# Substitutions in a nanobody directed at a Rap1a immunity protein

The target is a Rap1a immunity protein domain-containing protein from Pseudomonadota.

Target sequence: MRRVALICMLSASVASQAQEVRTWHFSGADLIAAMEGKMPSEIRDASLGRQFSSAYAQAYVSGIADQTQGTVWCTRTGVLPHELKDRVHSYLTALPDSRLKTNAGPLVGEALARSFPCR

Starting nanobody, numbered sequentially rather than by an antibody scheme: QVQLQESGGGLVQAGGSLRLSCAASGYTDGIVKTGWYRQAPGKEREFVAAIYYEGDTDYADSVKGRFTISRDNAKNTVYLQMNSLKPEDTAVYYCAALATDDDLLKPYWGQGTQVTVSS

Predicted starting complex, target first:
């Protein structure tokens, strides 16, 4: 049985997480979950809960996009809200877990800058 | 905070070569993209080339095949090798980086370096 080495590596990762004084309001992982309809809420109806989760994620992405348009990311014409959310989702799901544990705000900016670079 | 220092500009005959350097100092661990822009008198600043943290590169159509962007991580320096220079390449060249600074993704700019290509 090969238990010892793997357990030690996992313990180091958990200890690292426990050192943060204040968590992000929304991590990259939280934003992925929200985009996928899985954000925790007190809404009992499953379908309405999923719709709320998706709309919340869209608003989060749109807020970052509005704040950073023209400096971090650029568009010559309008970009549909769903296109922004889809590009952010694709970018985040390709990131390693260590990046996904960080503040989603800058990660949204990175995704938008990658898909819609300022020229 | 990130500070960027360009060097390597100068006067060169058409068909010649120059290599620009952009040395980064301060908090460089948060840099996600470094690139070059240029501005000729009376014109808008335009994109030239960029290199992403992952190593991917992007070029403006007008410089593809003539310019090469590269990075030396040990020196925190990005280079722009400019070959087969034309009078149209005459401009002030600016280094720019997108970097996370205290949970904000922001653009940082160097002071610029003059490149003049004579006929």
């Amino acid at each position: 049985m090969r238990r010892v080495a793997l357990i030690c590596m996992l313990s180091a990762s958990v200890a690292s997480q426990a050192q943060e004084v204040r968590t992000w309001h929304f991590s990259g992982a939280d934003l992925i979950a929200a985009m996928e309809g899985k954000m925790p809420s007190e809404i009992r109806d499953a379908s309405l809960g999923r719709q709320f989760s998706s709309a919340y994620a869209q608003a989060y992405v749109s807020g970052i996009a509005d704040q950073t348009q023209g400096t971090v990311w650029c568009t010559r014409t309008g970009v549909l809200p769903h296109e922004l959310k889809d590009r952010v989702h694709s970018y985040l799901t390709a990131l390693p877990d260590s990046r996904l544990k960080t503040n989603a705000g800058p990660l949204v900016g990175e995704a938008l800058a990658r898909s819609f670079p300022c020229r | 905070q990130v500070q960027l220092q360009e060097s390597g500009g100068g006067l060169v005959q058409a068909g010649g070569s120059l290599r620009l350097s952009c040395a980064a100092s301060g908090y460089t661990d948060g840099i996600v993209k470094t690139g070059w822009y240029r501005q000729a008198p009376g014109k808008e600043r335009e994109f030239v080339a960029a290199i992403y943290y992952e190593g991917d590169t992007d070029y403006a159509d007008s410089v593809k095949g003539r310019f090469t962007i590269s990075r030396d991580n040990a020196k925190n320096t990005v280079y722009l090798q400019m070959n087969s220079l034309k009078p149209e390449d005459t401009a002030v060249y600016y280094c720019a980086a997108l970097a996370t600074d205290d949970d904000l993704l922001k653009p940082y700019w160097g002071q610029g370096t003059q490149v003049t290509v004579s006929s």

All structures and binding effects described here are computed, not measured.

## Contacts with the target's loops and helical surface

Trial 1 makes the substitution L98H in the binder's CDR3, where leucine rests against V72 in a target loop. Predicted binding goes down sharply, and the starting design is retained. The variant cannot be placed reliably on the target, so its contacts are unknown. A flat, polar imidazole is probably a poor substitute for leucine beside a hydrophobic valine.

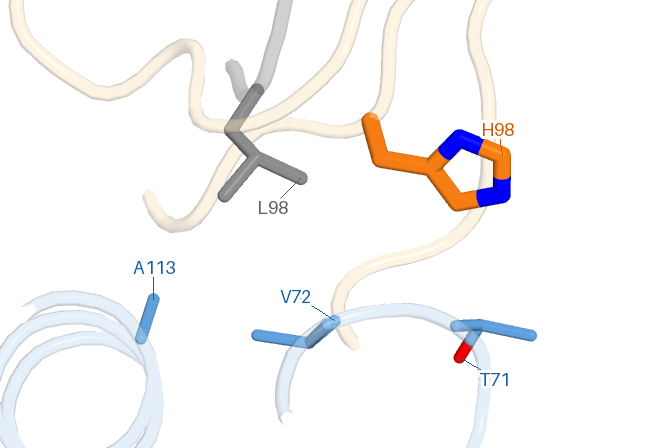
L98H is shown near target T71, V72 and A113, with the old side chain in gray, the new one in orange and target residues in blue. Dashes in these pictures mark polar contacts in a single prediction; the text goes by what most predictions agree on, which may be fewer bonds.

Trial 2 tests L105T, replacing a CDR3 leucine that lies across the target's helical residues P106, G109 and E110. In this variant, the modelled association is weaker than in the starting design. No dependable binding geometry emerges, but threonine, being shorter and more polar, would be expected to cover less of the helix.

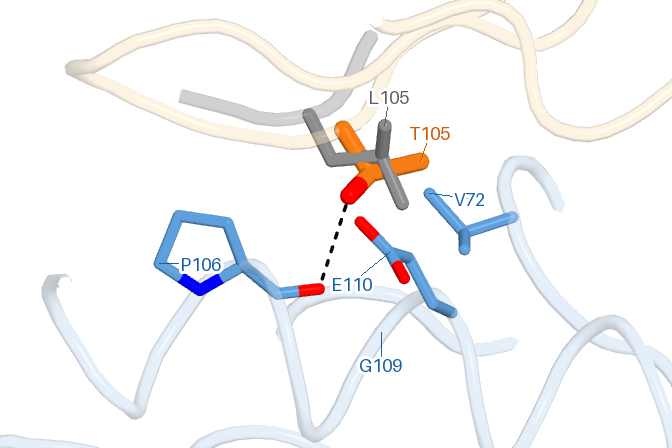
L105T is shown with target V72, P106, G109 and E110.

Trial 3 turns to CDR2, where D58 forms a salt bridge with the target's terminal residue, R119. Introduced into the binder, D58N gives a lower predicted affinity. The variant's placement is uncertain. Because asparagine is about the size of aspartate but neutral, loss of the charge attraction is the simplest explanation.

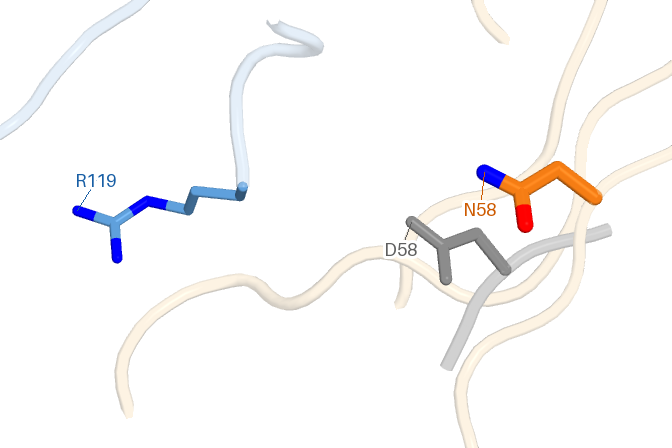
D58N is shown beside target R119.

Trial 4 places V32E in CDR1, where valine sits against the target's helical E110. The variant's computed affinity sinks far below that of the starting design. Its contacts cannot be assigned with confidence, although a new carboxylate so close to a target glutamate probably causes repulsion.

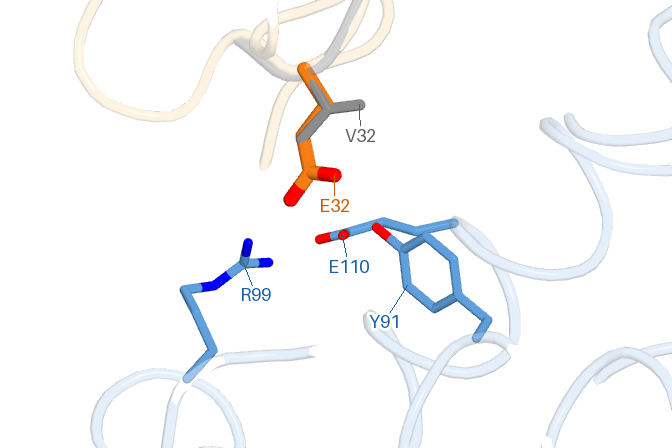
The V32E variant is laid onto the earlier design's pose, with target Y91, R99 and E110.

Trial 5 returns to the CDR3 leucine that meets target V72, this time with L98N. The predicted result is much poorer binding, with no trustworthy arrangement of the complex. Asparagine branches much as leucine does but ends in an amide, which is costly to remove from water. Together with L98H, this suggests a need for a nonpolar side chain.

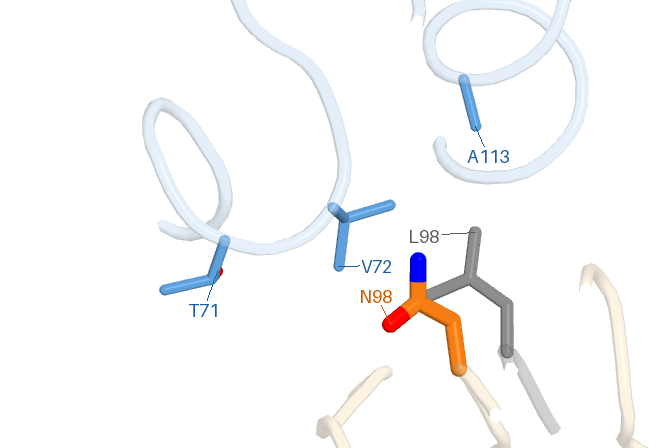
L98N is shown with target T71, V72 and A113.

Trial 6 makes D103S in CDR3, at an aspartate that only grazes target W24, N103 and P106. The variant behaves in the prediction as a severely compromised binder, and its position on the target is unresolved. Such light original contacts do not explain so large an effect.

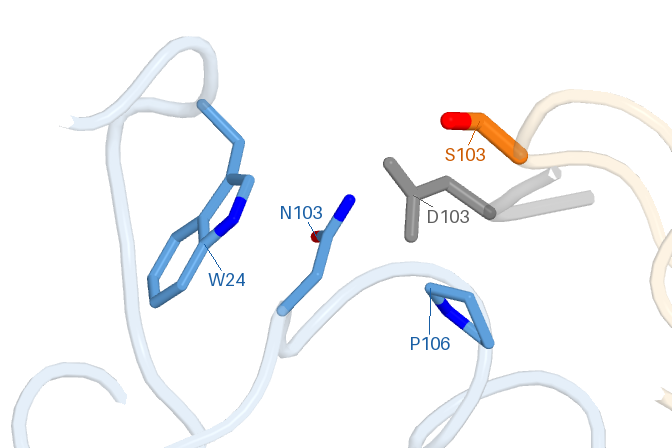
Binder substitution D103S is shown with target W24, N103 and P106.

Trial 7 tests L105M at the CDR3 leucine covering target P106, G109 and E110. Predicted binding drops steeply, leaving the starting sequence as the best design so far. No reliable contacts are available for the methionine. Since this flexible, nonpolar residue and the smaller threonine both fall short, the site probably depends on leucine's shape as well as its hydrophobicity.

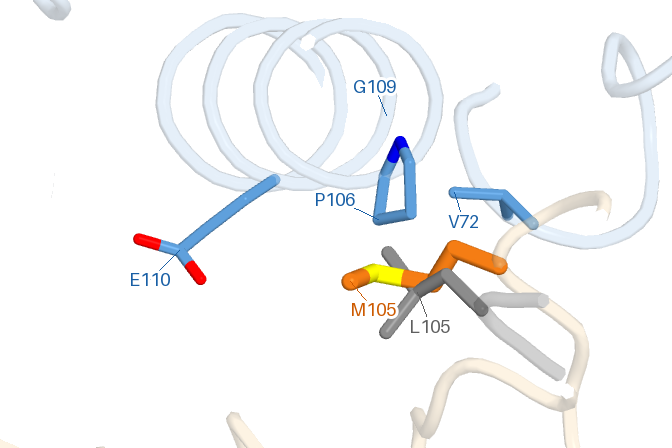
L105M is shown with target V72, P106, G109 and E110.

## The surface around target Y91 and R114

Trial 8 introduces E54D in CDR2, where glutamate makes only marginal contact with the target's helical Y91 and R114. In this variant, the modelled association is much stronger than in the starting design, and E54D is carried forward.

D54 forms a salt bridge with target R114. Elsewhere, binder Y59 gains a backbone hydrogen bond to target R119, and binder L105 meets target V72. The charge is unchanged, so the likely cause is geometry: a side chain shorter by one methylene appears to put the carboxylate where the arginine can pair with it.

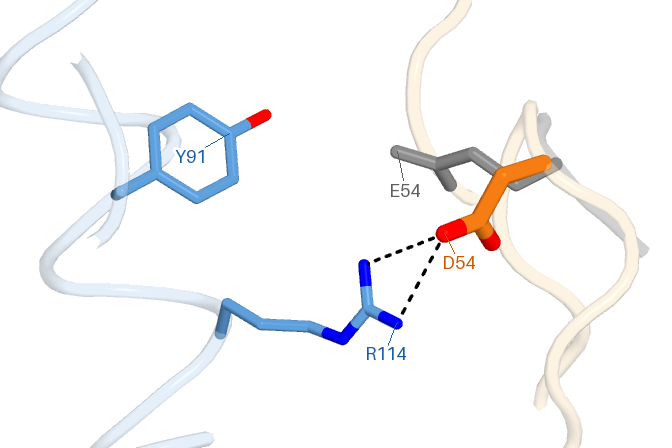
E54D is shown with target Y91 and R114.

Trial 9 adds V32F at the CDR1 valine lying against target E110. The substitution improves predicted affinity, making E54D/V32F the best design so far.

F32 keeps the contact with target E110, and binder P107 settles against target T71. However, the hydrogen bond from binder Y59 to target R119 is lost, as is the contact of binder L105 with target P106. The ring may cover more surface than valine without bringing the charge of V32E, though the mixed changes leave the cause uncertain.

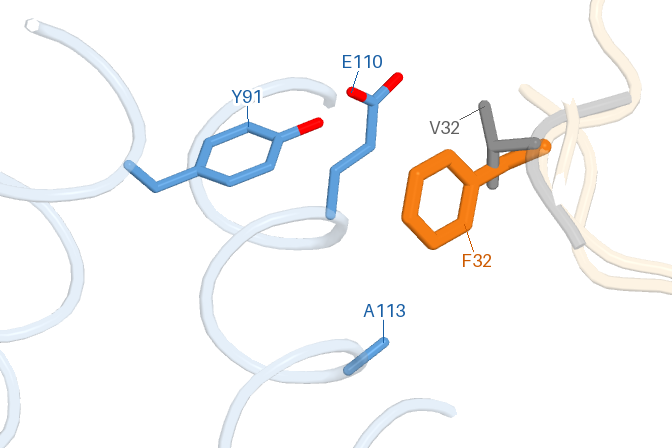
V32F is shown with target Y91, E110 and A113.

Trial 10 makes Y53F, removing the hydroxyl from a CDR2 tyrosine that brushes target Y91, L95 and R99. The variant's computed affinity stays about level with the best design so far, and Y53 is retained. The phenylalanine still skims target Y91 and R99, while binder F32 gains contact with target R114. The hydroxyl seems to contribute little.

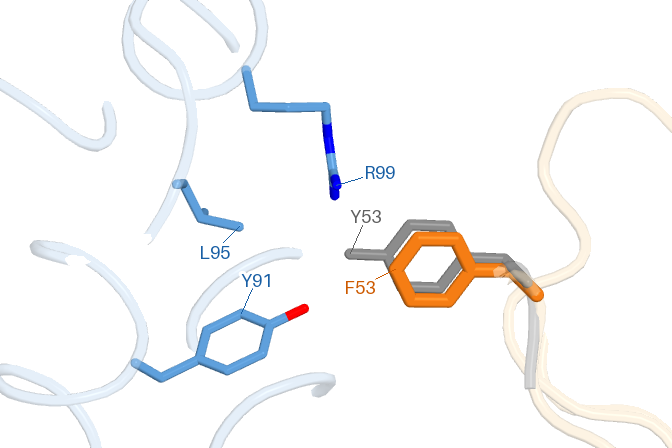
Y53F is shown with target Y91, L95 and R99.

## Side chains facing target I64 and R114

Trial 11 tests L104S in CDR3, where leucine leans on target I64. The prediction leaves binding essentially unaffected, and the substitution is not kept. Serine makes only faint contact with target P106, but binder F32 gains contact with target R114, and binder L105 regains target P106. These adjustments may offset whatever the leucine contributed.

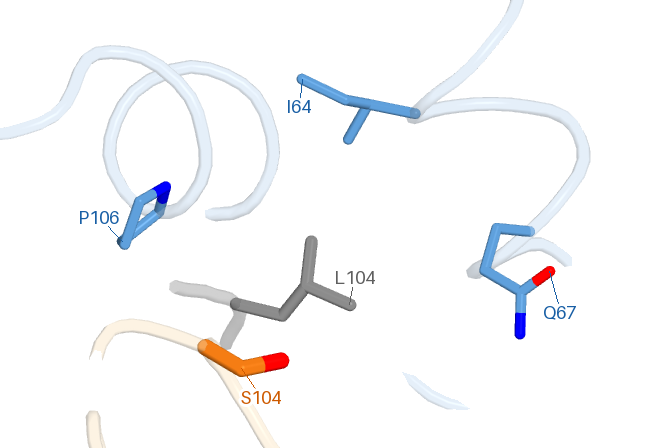
L104S is shown with target I64, Q67 and P106.

Trial 12 introduces Y52Q in CDR2, where tyrosine lies against target R114. The variant behaves as a far weaker binder in the prediction, so Y52 stays. Glutamine hardly reaches the arginine. An aromatic ring offers arginine a broad, electron-rich face, which a small amide probably cannot replace.

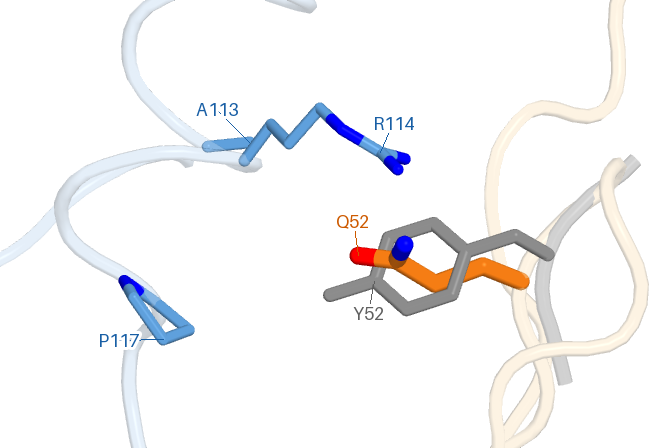
Y52Q is shown with target A113, R114 and P117.

Trial 13 revisits the CDR3 leucine beside target I64 with L104I. Predicted binding goes up, and E54D/V32F/L104I becomes the best design so far.

Isoleucine gives up the contact with target I64 and only grazes target P106. The gains lie elsewhere: binder F32 now meets target Y91 and R114, and binder Y59 recovers its backbone hydrogen bond to target R119. Serine also leaves target I64 without a net penalty, so that contact looks dispensable. The benefit of isoleucine is probably indirect, perhaps because branching near the backbone changes how CDR3 seats the binder.

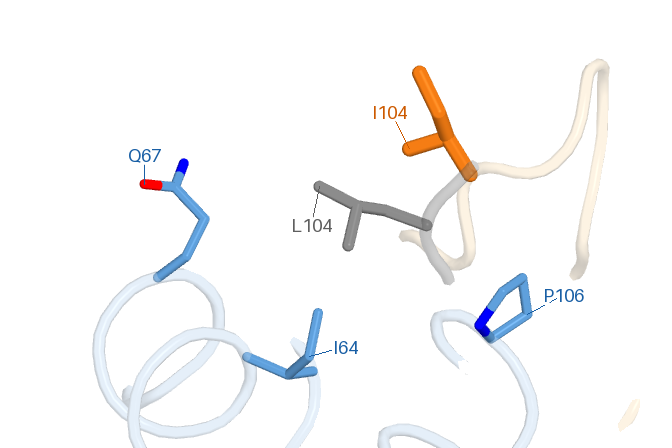
L104I is shown with target I64, Q67 and P106.

## The acidic stretch of CDR3

Trial 14 makes D103Q at the binder aspartate that now rests against N103 in a target loop. The modelled association is about as strong as in the best design so far, which keeps D103. Glutamine lies against target W24 and forms a hydrogen bond with target N103, but the cost of ordering a longer side chain may cancel these gains. Serine may have been too short for this position, although it was tested in a different background.

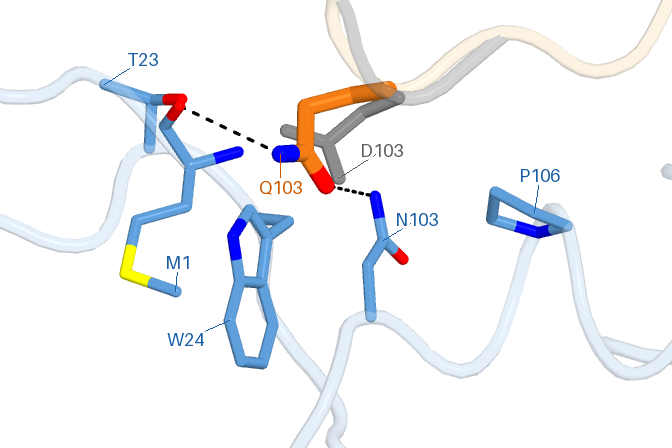
Binder substitution D103Q is shown with target M1, T23, W24, N103 and P106.

Trial 15 tests D102S at the neighboring binder aspartate, which has no persistent contact with the target. The substitution conserves predicted affinity and is not carried forward. Serine finds no steady partner either, which probably explains why removing the charge matters so little.

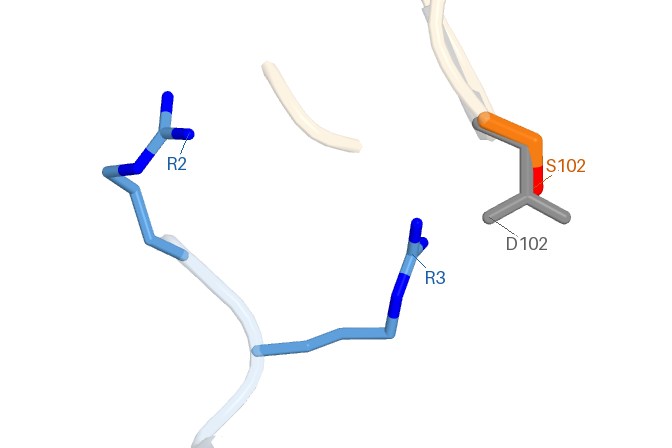
D102S is shown with target R2 and R3.

## The surface around target V72 and A113

Trial 16 places K33R in CDR1, where lysine lightly touches target A113 and P117. The variant's computed affinity stays roughly level with the best design so far, and K33 is retained. Arginine skims the same target residues along with V72 and C118. With the charge preserved and every contact slight, its extra reach appears to add little.

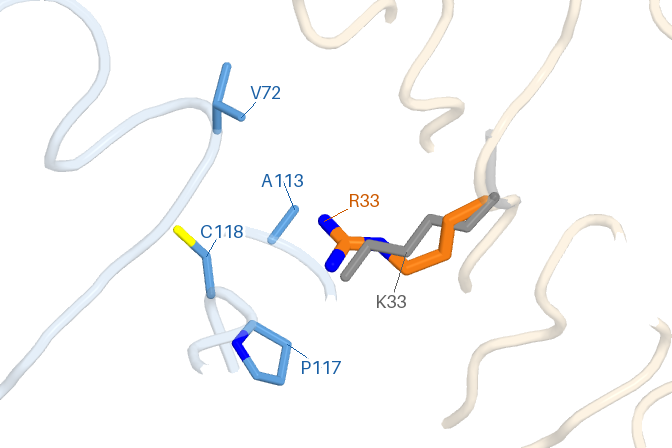
K33R is shown with target V72, A113, P117 and C118.

Trial 17 makes L98V at the CDR3 leucine resting against target V72. The predicted result is poorer binding, so L98 stays. Valine scarcely reaches target V72, and binder F32 loses its contact with target Y91. Taken with the histidine and asparagine variants, this suggests that the position needs leucine's length as well as its nonpolar character.

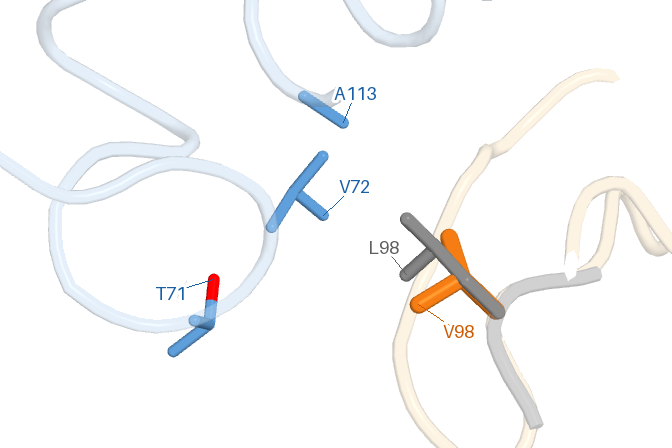
L98V is shown with target T71, V72 and A113.

## The whole interface

The best design overall is V32F/E54D/L104I, which is predicted to bind far better than the starting design.

Final sequence: QVQLQESGGGLVQAGGSLRLSCAASGYTDGIFKTGWYRQAPGKEREFVAAIYYDGDTDYADSVKGRFTISRDNAKNTVYLQMNSLKPEDTAVYYCAALATDDDILKPYWGQGTQVTVSS

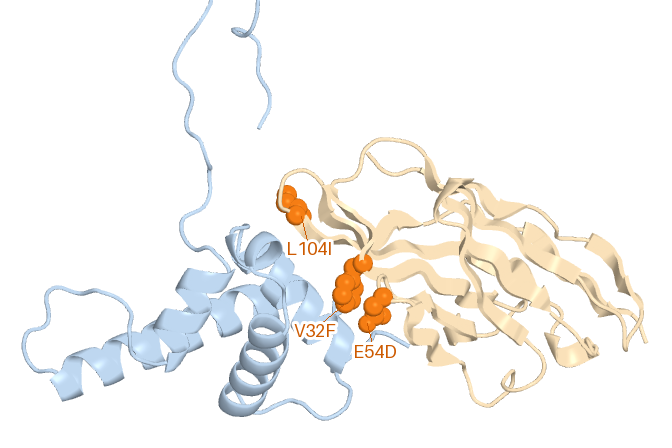
The final complex is shown with the target in pale blue, the binder in pale orange and the side chains that differ from the start as orange spheres.

The predictions favor a binder that meets the target's arginines with both acidic and aromatic side chains. Target R114 forms salt bridges with binder D54 and D56 and lies against binder Y52 and F32. Target R119 pairs with binder D58, rests against framework F47 and makes a backbone hydrogen bond with binder Y59. Nearby, framework Y37 forms a hydrogen bond to the backbone of target C118. Binder positions 37, 47, 56 and 59 are not varied, so their roles rest on the modelled structure alone.

At the nonpolar contacts, the predictions favor particular shapes: phenylalanine at binder position 32 against target Y91, E110 and R114, leucine at 98 against target V72, and leucine at 105 across target V72, P106, G109 and E110. Isoleucine is preferred at binder position 104, apparently for indirect reasons, and position 103 accepts aspartate or glutamine. Positions 33, 53 and 102 tolerate the substitutions tried.

The changes to avoid in the binder, by the same predictions, are glutamate at 32 or 54, loss of the ring at 52, loss of the charge at 58, a polar or shorter residue at 98, serine at 103, and threonine or methionine at 105.